A minibinder against the helical face of EsxK

The site on EsxK, an ESAT-6-like protein from Mycobacteriaceae, posed a problem of mixed chemistry. Its helices presented a long strip of methionines, phenylalanines and aliphatic side chains bordered by polar and charged groups, so a partner had to cover a greasy surface while accommodating its polar edges.

The target sequence was: MASRFMTDPHAMRDMAGRFEVHAQTVEDEARRMWASAQNISGAGWSGMAEATSLDTMAQMNQAFRNIVNMLHGVRDGLVRDANNYEQQEQASQQILSS

The starting minibinder, 84 residues long, was: MSWKDFMKFLIKRQIKLLESGEADLEEVAIFLAAMVKEFESEKKLEKFTEEDKEYVKEAKKVVDKIDDMDKEEALKRLKKLVSQ

Folding the sequences together gives this model.
């Protein structure tokens, strides 16, 4: 449980930043894997067998992008929660100082 | 390349990030949960075999329990998973 992050906007933003870096790192490695696979198969993959393999590779790339998009959703939620917490703190501070 | 091989690639990358300290266990756990969720939903994928389905089920068992593990136990379970 990461419940202590629900009350600390700095920790929420830090976690969001770490998810962004995490997603980017894995995406860079996946891009290298795709480029390597395409390089090996480029000359011999014209036709039915290549079309099937390219179709499967496109589906794998889409699955990877879906995973990354889920991480972006977690990141965005953390940023939103941090912003909401700061707005509530601002409102409380304004009340106390008035 | 099979869907099982692709899932193994993703898990192997998470193992390396966890070992290097570039990611902590919570970050890895969330990534792997997203991965499992994606592959549970992709039942109509071209060339997704019964073996691939069984692998998703095995991966899910590990991922669902990862919150109860420390880093060393998690690494051990994930390495076993990718050695299949």
């Amino acid at each position: 449980m990461a419940s202590r992050f629900m009350t600390d906007p700095h920790a929420m933003r830090d976690m969001a930043g770490r998810f962004e870096v995490h997603a980017q790192t894995v995406e860079d490695e996946a891009r290298r894997m795709w480029a390597s696979a395409q390089n090996i198969s480029g000359a011999g993959w014209s036709g039915m067998a290549e079309a099937t393999s390219l179709d499967t590779m496109a589906q794998m790339n889409q699955a990877f992008r879906n995973i990354v998009n889920m991480l972006h959703g977690v990141r965005d939620g953390l940023v939103r929660d941090a912003n909401n917490y700061e707005q509530q703190e601002q409102a409380s501070q304004q009340i106390l100082s008035s | 390349m099979s869907w099982k091989d692709f899932m193994k690639f993703l898990i192997k990358r998470q193992i390396k990030l966890l070992e290097s300290g570039e990611a902590d266990l919570e970050e890895v756990a969330i990534f792997l949960a997203a991965m499992v969720k994606e592959f549970e939903s992709e039942k109509k994928l071209e060339k997704f075999t019964e073996e691939d389905k069984e692998y998703v089920k095995e991966a899910k068992k590990v991922v669902d329990k990862i919150d109860d593990m420390d880093k060393e136990e998690a690494l051990k379970r994930l390495k076993k998973l990718v050695s299949q």

All structures and effects described here were computed, by comparing predicted complexes, and none was measured. The binder's first helix laid Trp3, Phe6, Phe9 and Leu10 against the target around Met33, Met60 and Phe64. Its second helix ran from target Met15 and Arg18 past Met70 to Ala63. Each step was made on the best design so far, called the reference.

In step 1, the R13V, E27I, M35A, E42Q variant was set against the starting design, and its predicted binding was indistinguishable. Binder Ile27 gave up the glutamate's salt bridge to target Arg18 but added packing on Met15 and His22, while binder Lys16 paired with target Glu29. Gains may have offset losses, and the starting design remained the reference.

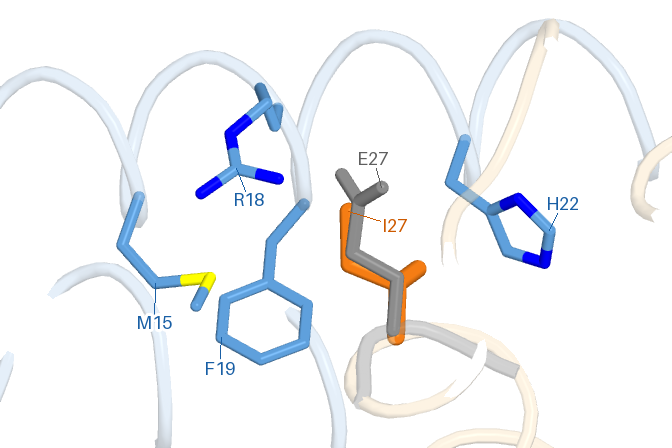
E27I is shown with target Met15, Arg18, Phe19 and His22, the old side chain in gray, the new in orange and target residues in blue. Each close-up shows one of several predicted models, with close polar atoms joined by dashes; the text follows the consensus of the predictions, so the two can differ.

Given I30T, A34L, M35S and E42Q in step 2, predicted binding rose. Binder Leu34 reached target Leu71 as well as Met70, and binder Gln42 settled against target Ala63. The smaller Thr30 and Ser35 drew back from target Val74 and Ile67, respectively. Leucine plausibly filled hydrophobic space that alanine had left open, though its share was not isolated. All four substitutions were carried forward.

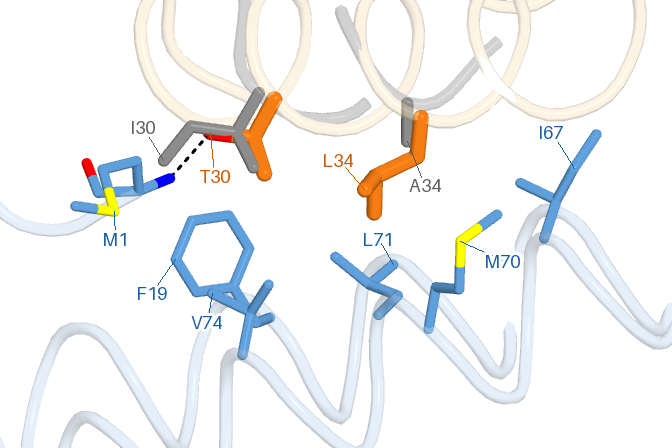
I30T and A34L are shown with target Phe19, Met70, Leu71 and Val74.

When F9D, E38K and K47R were introduced in step 3, modelled binding was essentially unchanged. Binder Lys38 lost the hydrogen bond to target Asn66 but still lay along Ala63, Asn66 and Ile67, suggesting that a long side chain of either charge could serve. Binder Asp9 only grazed target Met33, and the binder's Arg47 stayed peripheral. The variant was not kept.

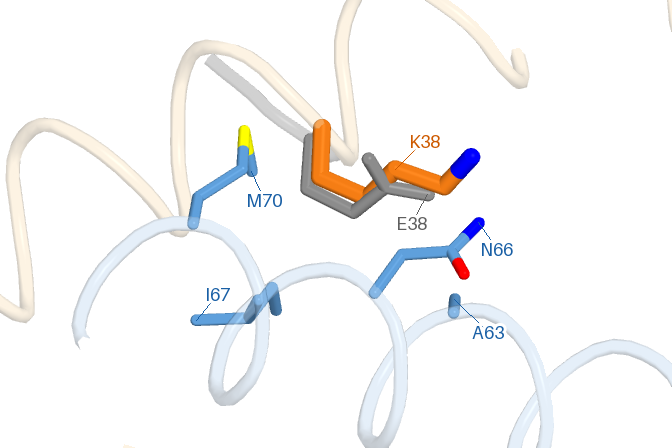
E38K is shown with target Ala63, Asn66, Ile67 and Met70.

In the S2T, D24E variant of step 4, predicted recognition of the target improved. Both positions lay in binder loops. Thr2, like the serine, just brushed target Met60, while the longer Glu24 packed against target Arg18 where aspartate had made a salt bridge. Binder Leu17 also met target Thr25. These small shifts did not clearly explain the gain, but the pair joined the reference.

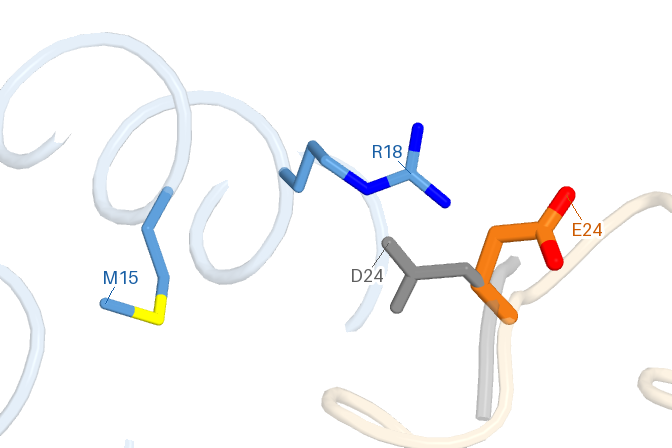
D24E is shown with target Met15 and Arg18.

Step 5, E27F with T30V, gave what was predicted to be a far worse binder. Binder Val30 kept the contact with target Phe19, and binder Phe27 added target Met15 but lost the bridge to Arg18. Isoleucine had lost that bridge in step 1 without net harm, so the ring's bulk may have contributed.

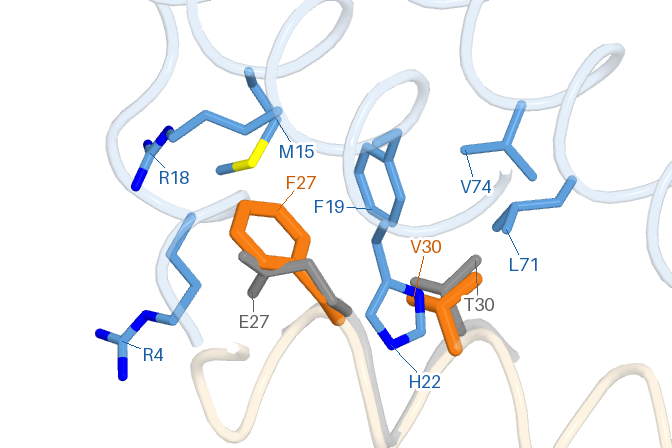
E27F and T30V are shown with target Met15, Arg18, Phe19 and His22.

Computed affinity after F6Y and E38S, in step 6, stood far below that of the reference. The binder shifted on the target, and its Tyr6 hydrogen-bonded to target Asn66, whereas phenylalanine had rested on Met60. Binder Ser38 kept none of the glutamate's hold on target Ala63, Asn66 and Ile67. Either the added hydroxyl at 6 or the shortening at 38 could have driven the move.

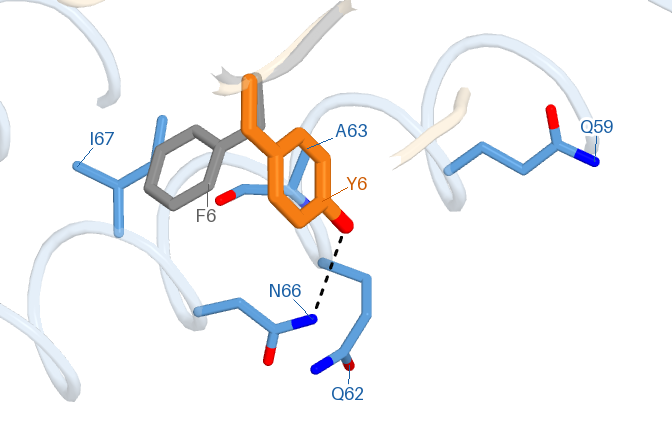
F6Y is shown with target Ala63, Asn66 and Ile67, the old binder laid onto the new pose.

Set against the reference in step 7, the L34M, K37V variant was inferior in predicted binding. Binder Met34 retained target Met70 and Leu71 and even reached Val74, but binder Val37 lost the lysine's packing on target Met70. That loss, methionine's flexibility or valine's low helix propensity could each have outweighed the added contact.

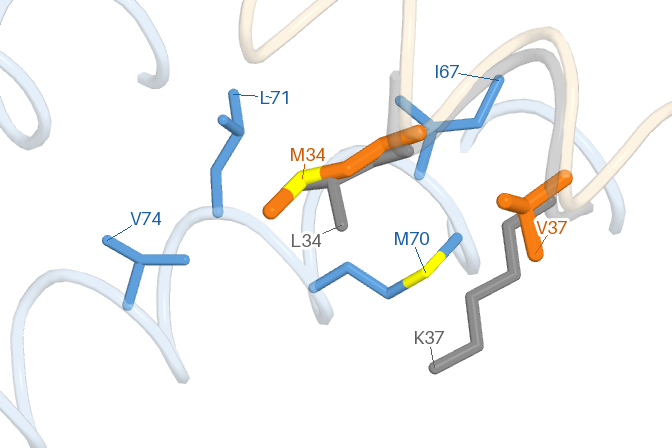
L34M and K37V are shown with target Met70, Leu71 and Val74.

With E24K, E38G and F39V in step 8, modelled binding dropped steeply. Binder Lys24 brought a like charge toward target Arg18 and hardly touched it. Gly38 removed the side chain that had spanned target Ala63, Asn66 and Ile67, and may also have loosened the binder's second helix. Binder Phe39 had made little contact to begin with.

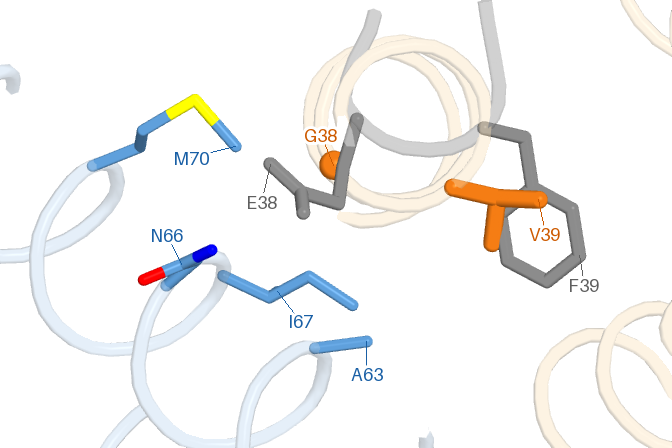
E38G and F39V are shown with target Ala63, Asn66, Ile67 and Met70.

Introducing R13V, T30I, A33K and L34A in step 9 weakened predicted binding. Binder Ile30 regained target Val74, but binder Ala34 fell short of target Leu71. The binder's Val13 exchanged a salt bridge to target Glu29 for packing, and its Lys33 found no lasting partner. The result fitted a role for Leu34 that extra bulk at 30 could not replace.

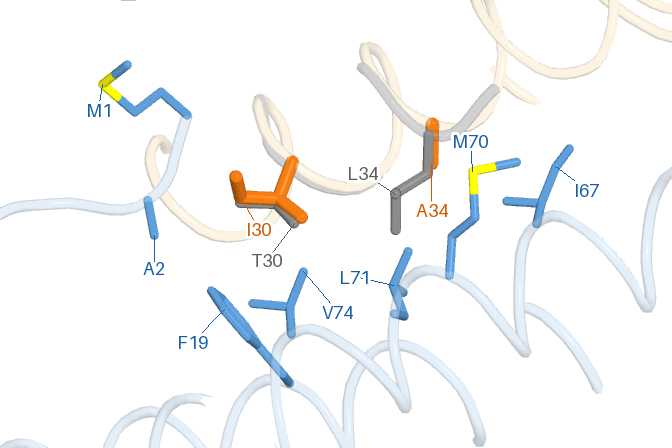
T30I and L34A are shown with target Phe19, Met70, Leu71 and Val74.

In step 10, the E24D, L34A, S35M variant was predicted to recognize the target far more poorly than the reference. All three restored starting residues. Binder Asp24 recovered its bridge to target Arg18 and binder Met35 its packing on target Ile67, while Ala34 again let go of target Leu71. Contacts gained elsewhere did not compensate, so a busier interface was no assurance of a better one.

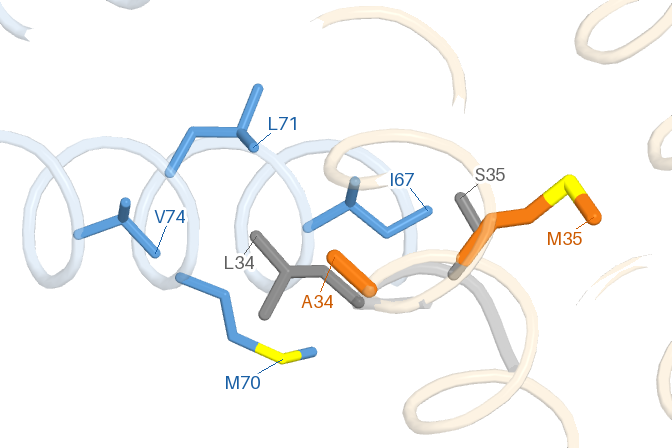
L34A and S35M are shown with target Ile67, Met70, Leu71 and Val74.

Step 11 combined A23V, E27N, L34K and E38D, and the prediction was a much worse binder. The variant could not be placed reliably, so its contacts were unknown. In the reference geometry, binder Lys34 would have pushed a charge against target Met70 and Leu71, and the binder's side chains at 27 and 38 would both have lost reach.

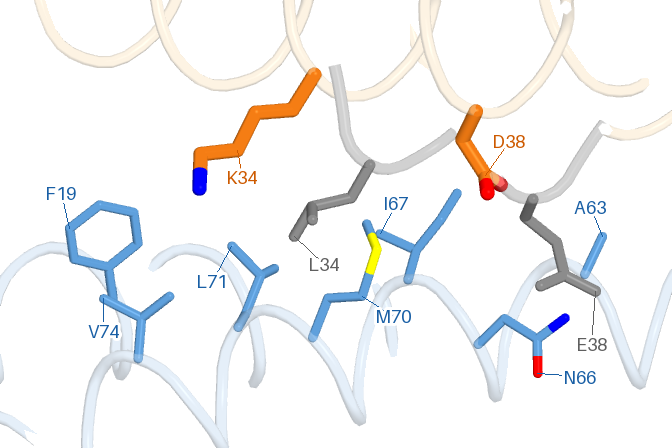
E38D and L34K are shown with target Asn66, Ile67, Met70 and Leu71.

Expected affinity after Q14K and L34G, in step 12, lay far beneath that of the reference. Binder Lys14 kept a hydrogen bond to target His22 and added a salt bridge to Glu29, though binder Glu27 lost its contact with the histidine. Gly34 all but abandoned target Met70 and Leu71, a likely cost given the earlier changes at that position.

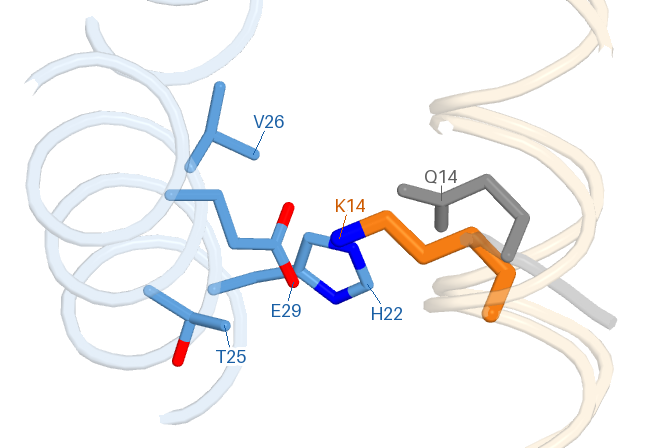
Q14K is shown with target His22, Thr25, Val26 and Glu29.

The E26Y, E27H variant of step 13 was compared with the reference, and its computed binding was greatly inferior. Binder Tyr26 spread from target Met15 onto Phe5 and Phe19. Binder His27 gained target Met15 but lost both the Arg18 salt bridge and the packing on His22, which may have outweighed the wider aromatic contact next door.

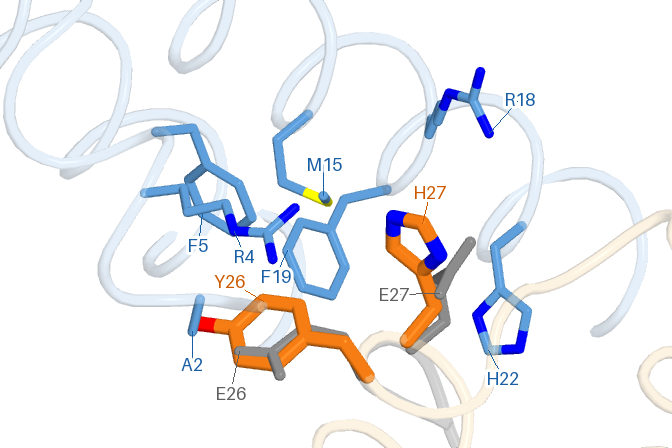
E27H and E26Y are shown with target Phe5, Met15, Arg18, Phe19 and His22.

Given F6K, E24K, E27W and K47H in step 14, predicted binding fell sharply. No dependable arrangement of the complex emerged. Judging from the reference, binder Lys6 would have faced the hydrophobic target Met60, and the binder would have lost both acidic side chains beside target Arg18.

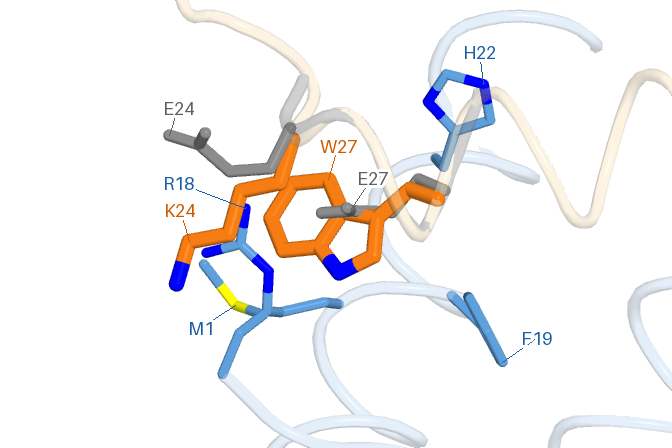
E27W and E24K are shown with target Arg18, Phe19 and His22, the variant laid onto the earlier design's pose.

When Q14E, E26F and R77K were introduced in step 15, modelled binding improved. Binder Phe26 covered target Met15, Arg18 and Phe19, where glutamate had met only the methionine, and a ring plausibly suited that largely nonpolar patch. Binder Glu14 kept the hydrogen bond to target His22 and now packed against it, and the retained binder Glu27 also bonded to that histidine. The binder's Lys77 lay outside the interface. All three were carried forward.

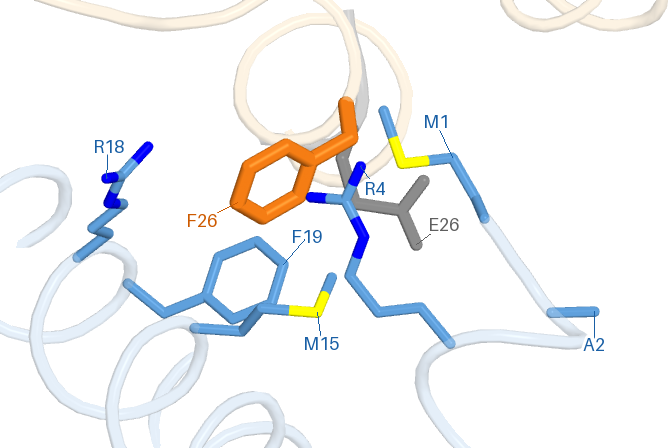
E26F is shown with target Met15, Arg18 and Phe19.

In the E14R, E27W, L34Q, Q42F variant of step 16, predicted recognition was much poorer than in the new reference. Binder Arg14 turned to target Glu29, and neither it nor binder Trp27 hydrogen-bonded to target His22. The polar Gln34 lost target Leu71. Closer packing of binder Phe42 on target Ala63 apparently could not make up the difference.

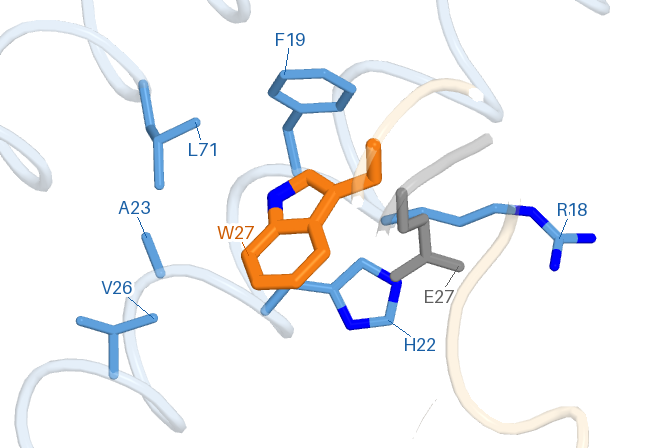
E27W is shown with target Arg18, Phe19, His22 and Val26.

Step 17, with E24D, E27A and F39L, yielded a far worse binder in the prediction. Binder Ala27 touched only target Phe19, giving up Arg18 and His22, and binder Phe26 also slipped off that arginine. Since the binder's Asp24 kept its salt bridge and its position 39 made no stable contact either way, the truncation at 27 seemed the likeliest cause.

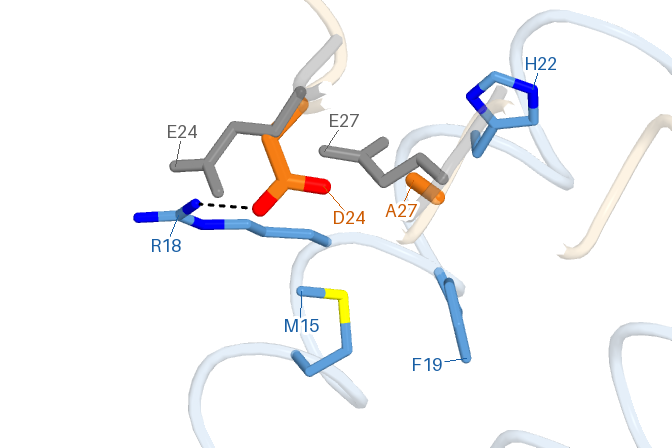
E27A and E24D are shown with target Met15, Arg18, Phe19 and His22.

Computed affinity after R13N and T30I, in step 18, stood about level with that of the reference. Binder Asn13 stayed against target Glu29 without the salt bridge, and binder Ile30 met target Phe19 as threonine had. Neither that bridge nor the threonine hydroxyl appeared essential, and the reference was retained.

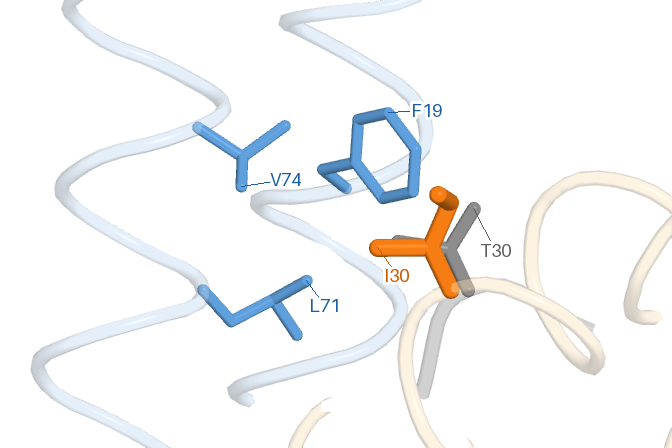
T30I is shown with target Phe19, Leu71 and Val74.

In step 19, the W3N, F26K, E27Y, F31M variant was set against the reference, and its predicted binding was far inferior. Its placement was too uncertain to read contacts from. It had removed binder rings along the whole interface, namely Trp3 by target Met60, Phe26 by target Phe19 and Phe31 between target His22, Val26 and Ile67, and it had replaced binder Glu27 too.

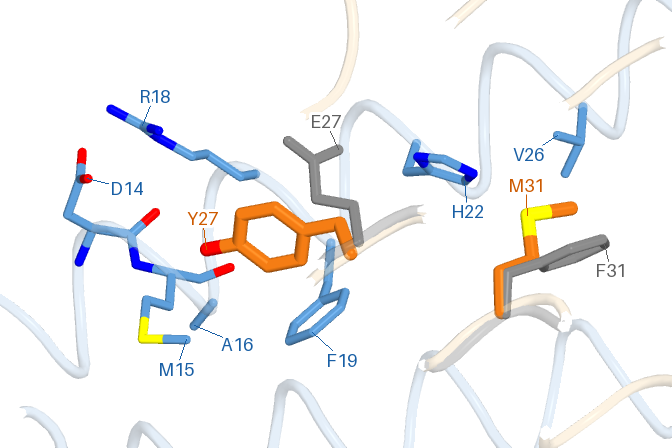
F31M and E27Y are shown with target Arg18, Phe19, His22 and Val26, the variant laid onto the earlier design's pose.

The best design was therefore that of step 15, carrying S2T, Q14E, D24E, E26F, I30T, A34L, M35S, E42Q and R77K. Its interface was confidently modelled, and its predicted binding was far better than at the start.

Its sequence was: MTWKDFMKFLIKREIKLLESGEAELFEVATFLALSVKEFESQKKLEKFTEEDKEYVKEAKKVVDKIDDMDKEEALKKLKKLVSQ

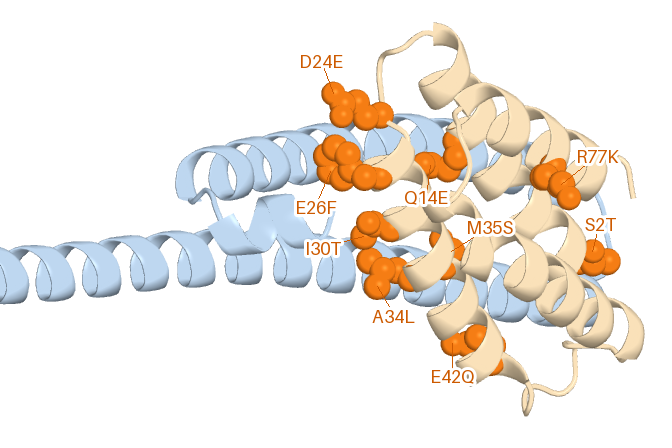
The whole final complex is shown with the target in pale blue, the binder in pale orange and the side chains that differ from the start as orange spheres.

The predictions favored hydrophobic cover along the target's helices, although substitutions always came in groups and individual roles remained inferences. Binder Trp3, Phe6 and Leu10 covered the region of target Met60 and Phe64, binder Phe31 spanned target Val26 and Ile67, and binder Phe26 capped target Met15 and Phe19. Leucine was preferred at binder position 34, against target Met70 and Leu71, and every variant that replaced it fared worse.

At the polar edges, the predictions favored glutamates at binder positions 14, 24 and 27 around target Arg18 and His22, and a long side chain at binder position 38, glutamate or lysine, along target Asn66 and Ile67. Binder positions 9, 13 and 30 seemed more forgiving. The changes to avoid in the binder were short residues at 38, small or polar ones at 34, lysine at 24, tyrosine or lysine at 6, and aromatic or shortened side chains at 27, where isoleucine was the only replacement seen without a predicted loss.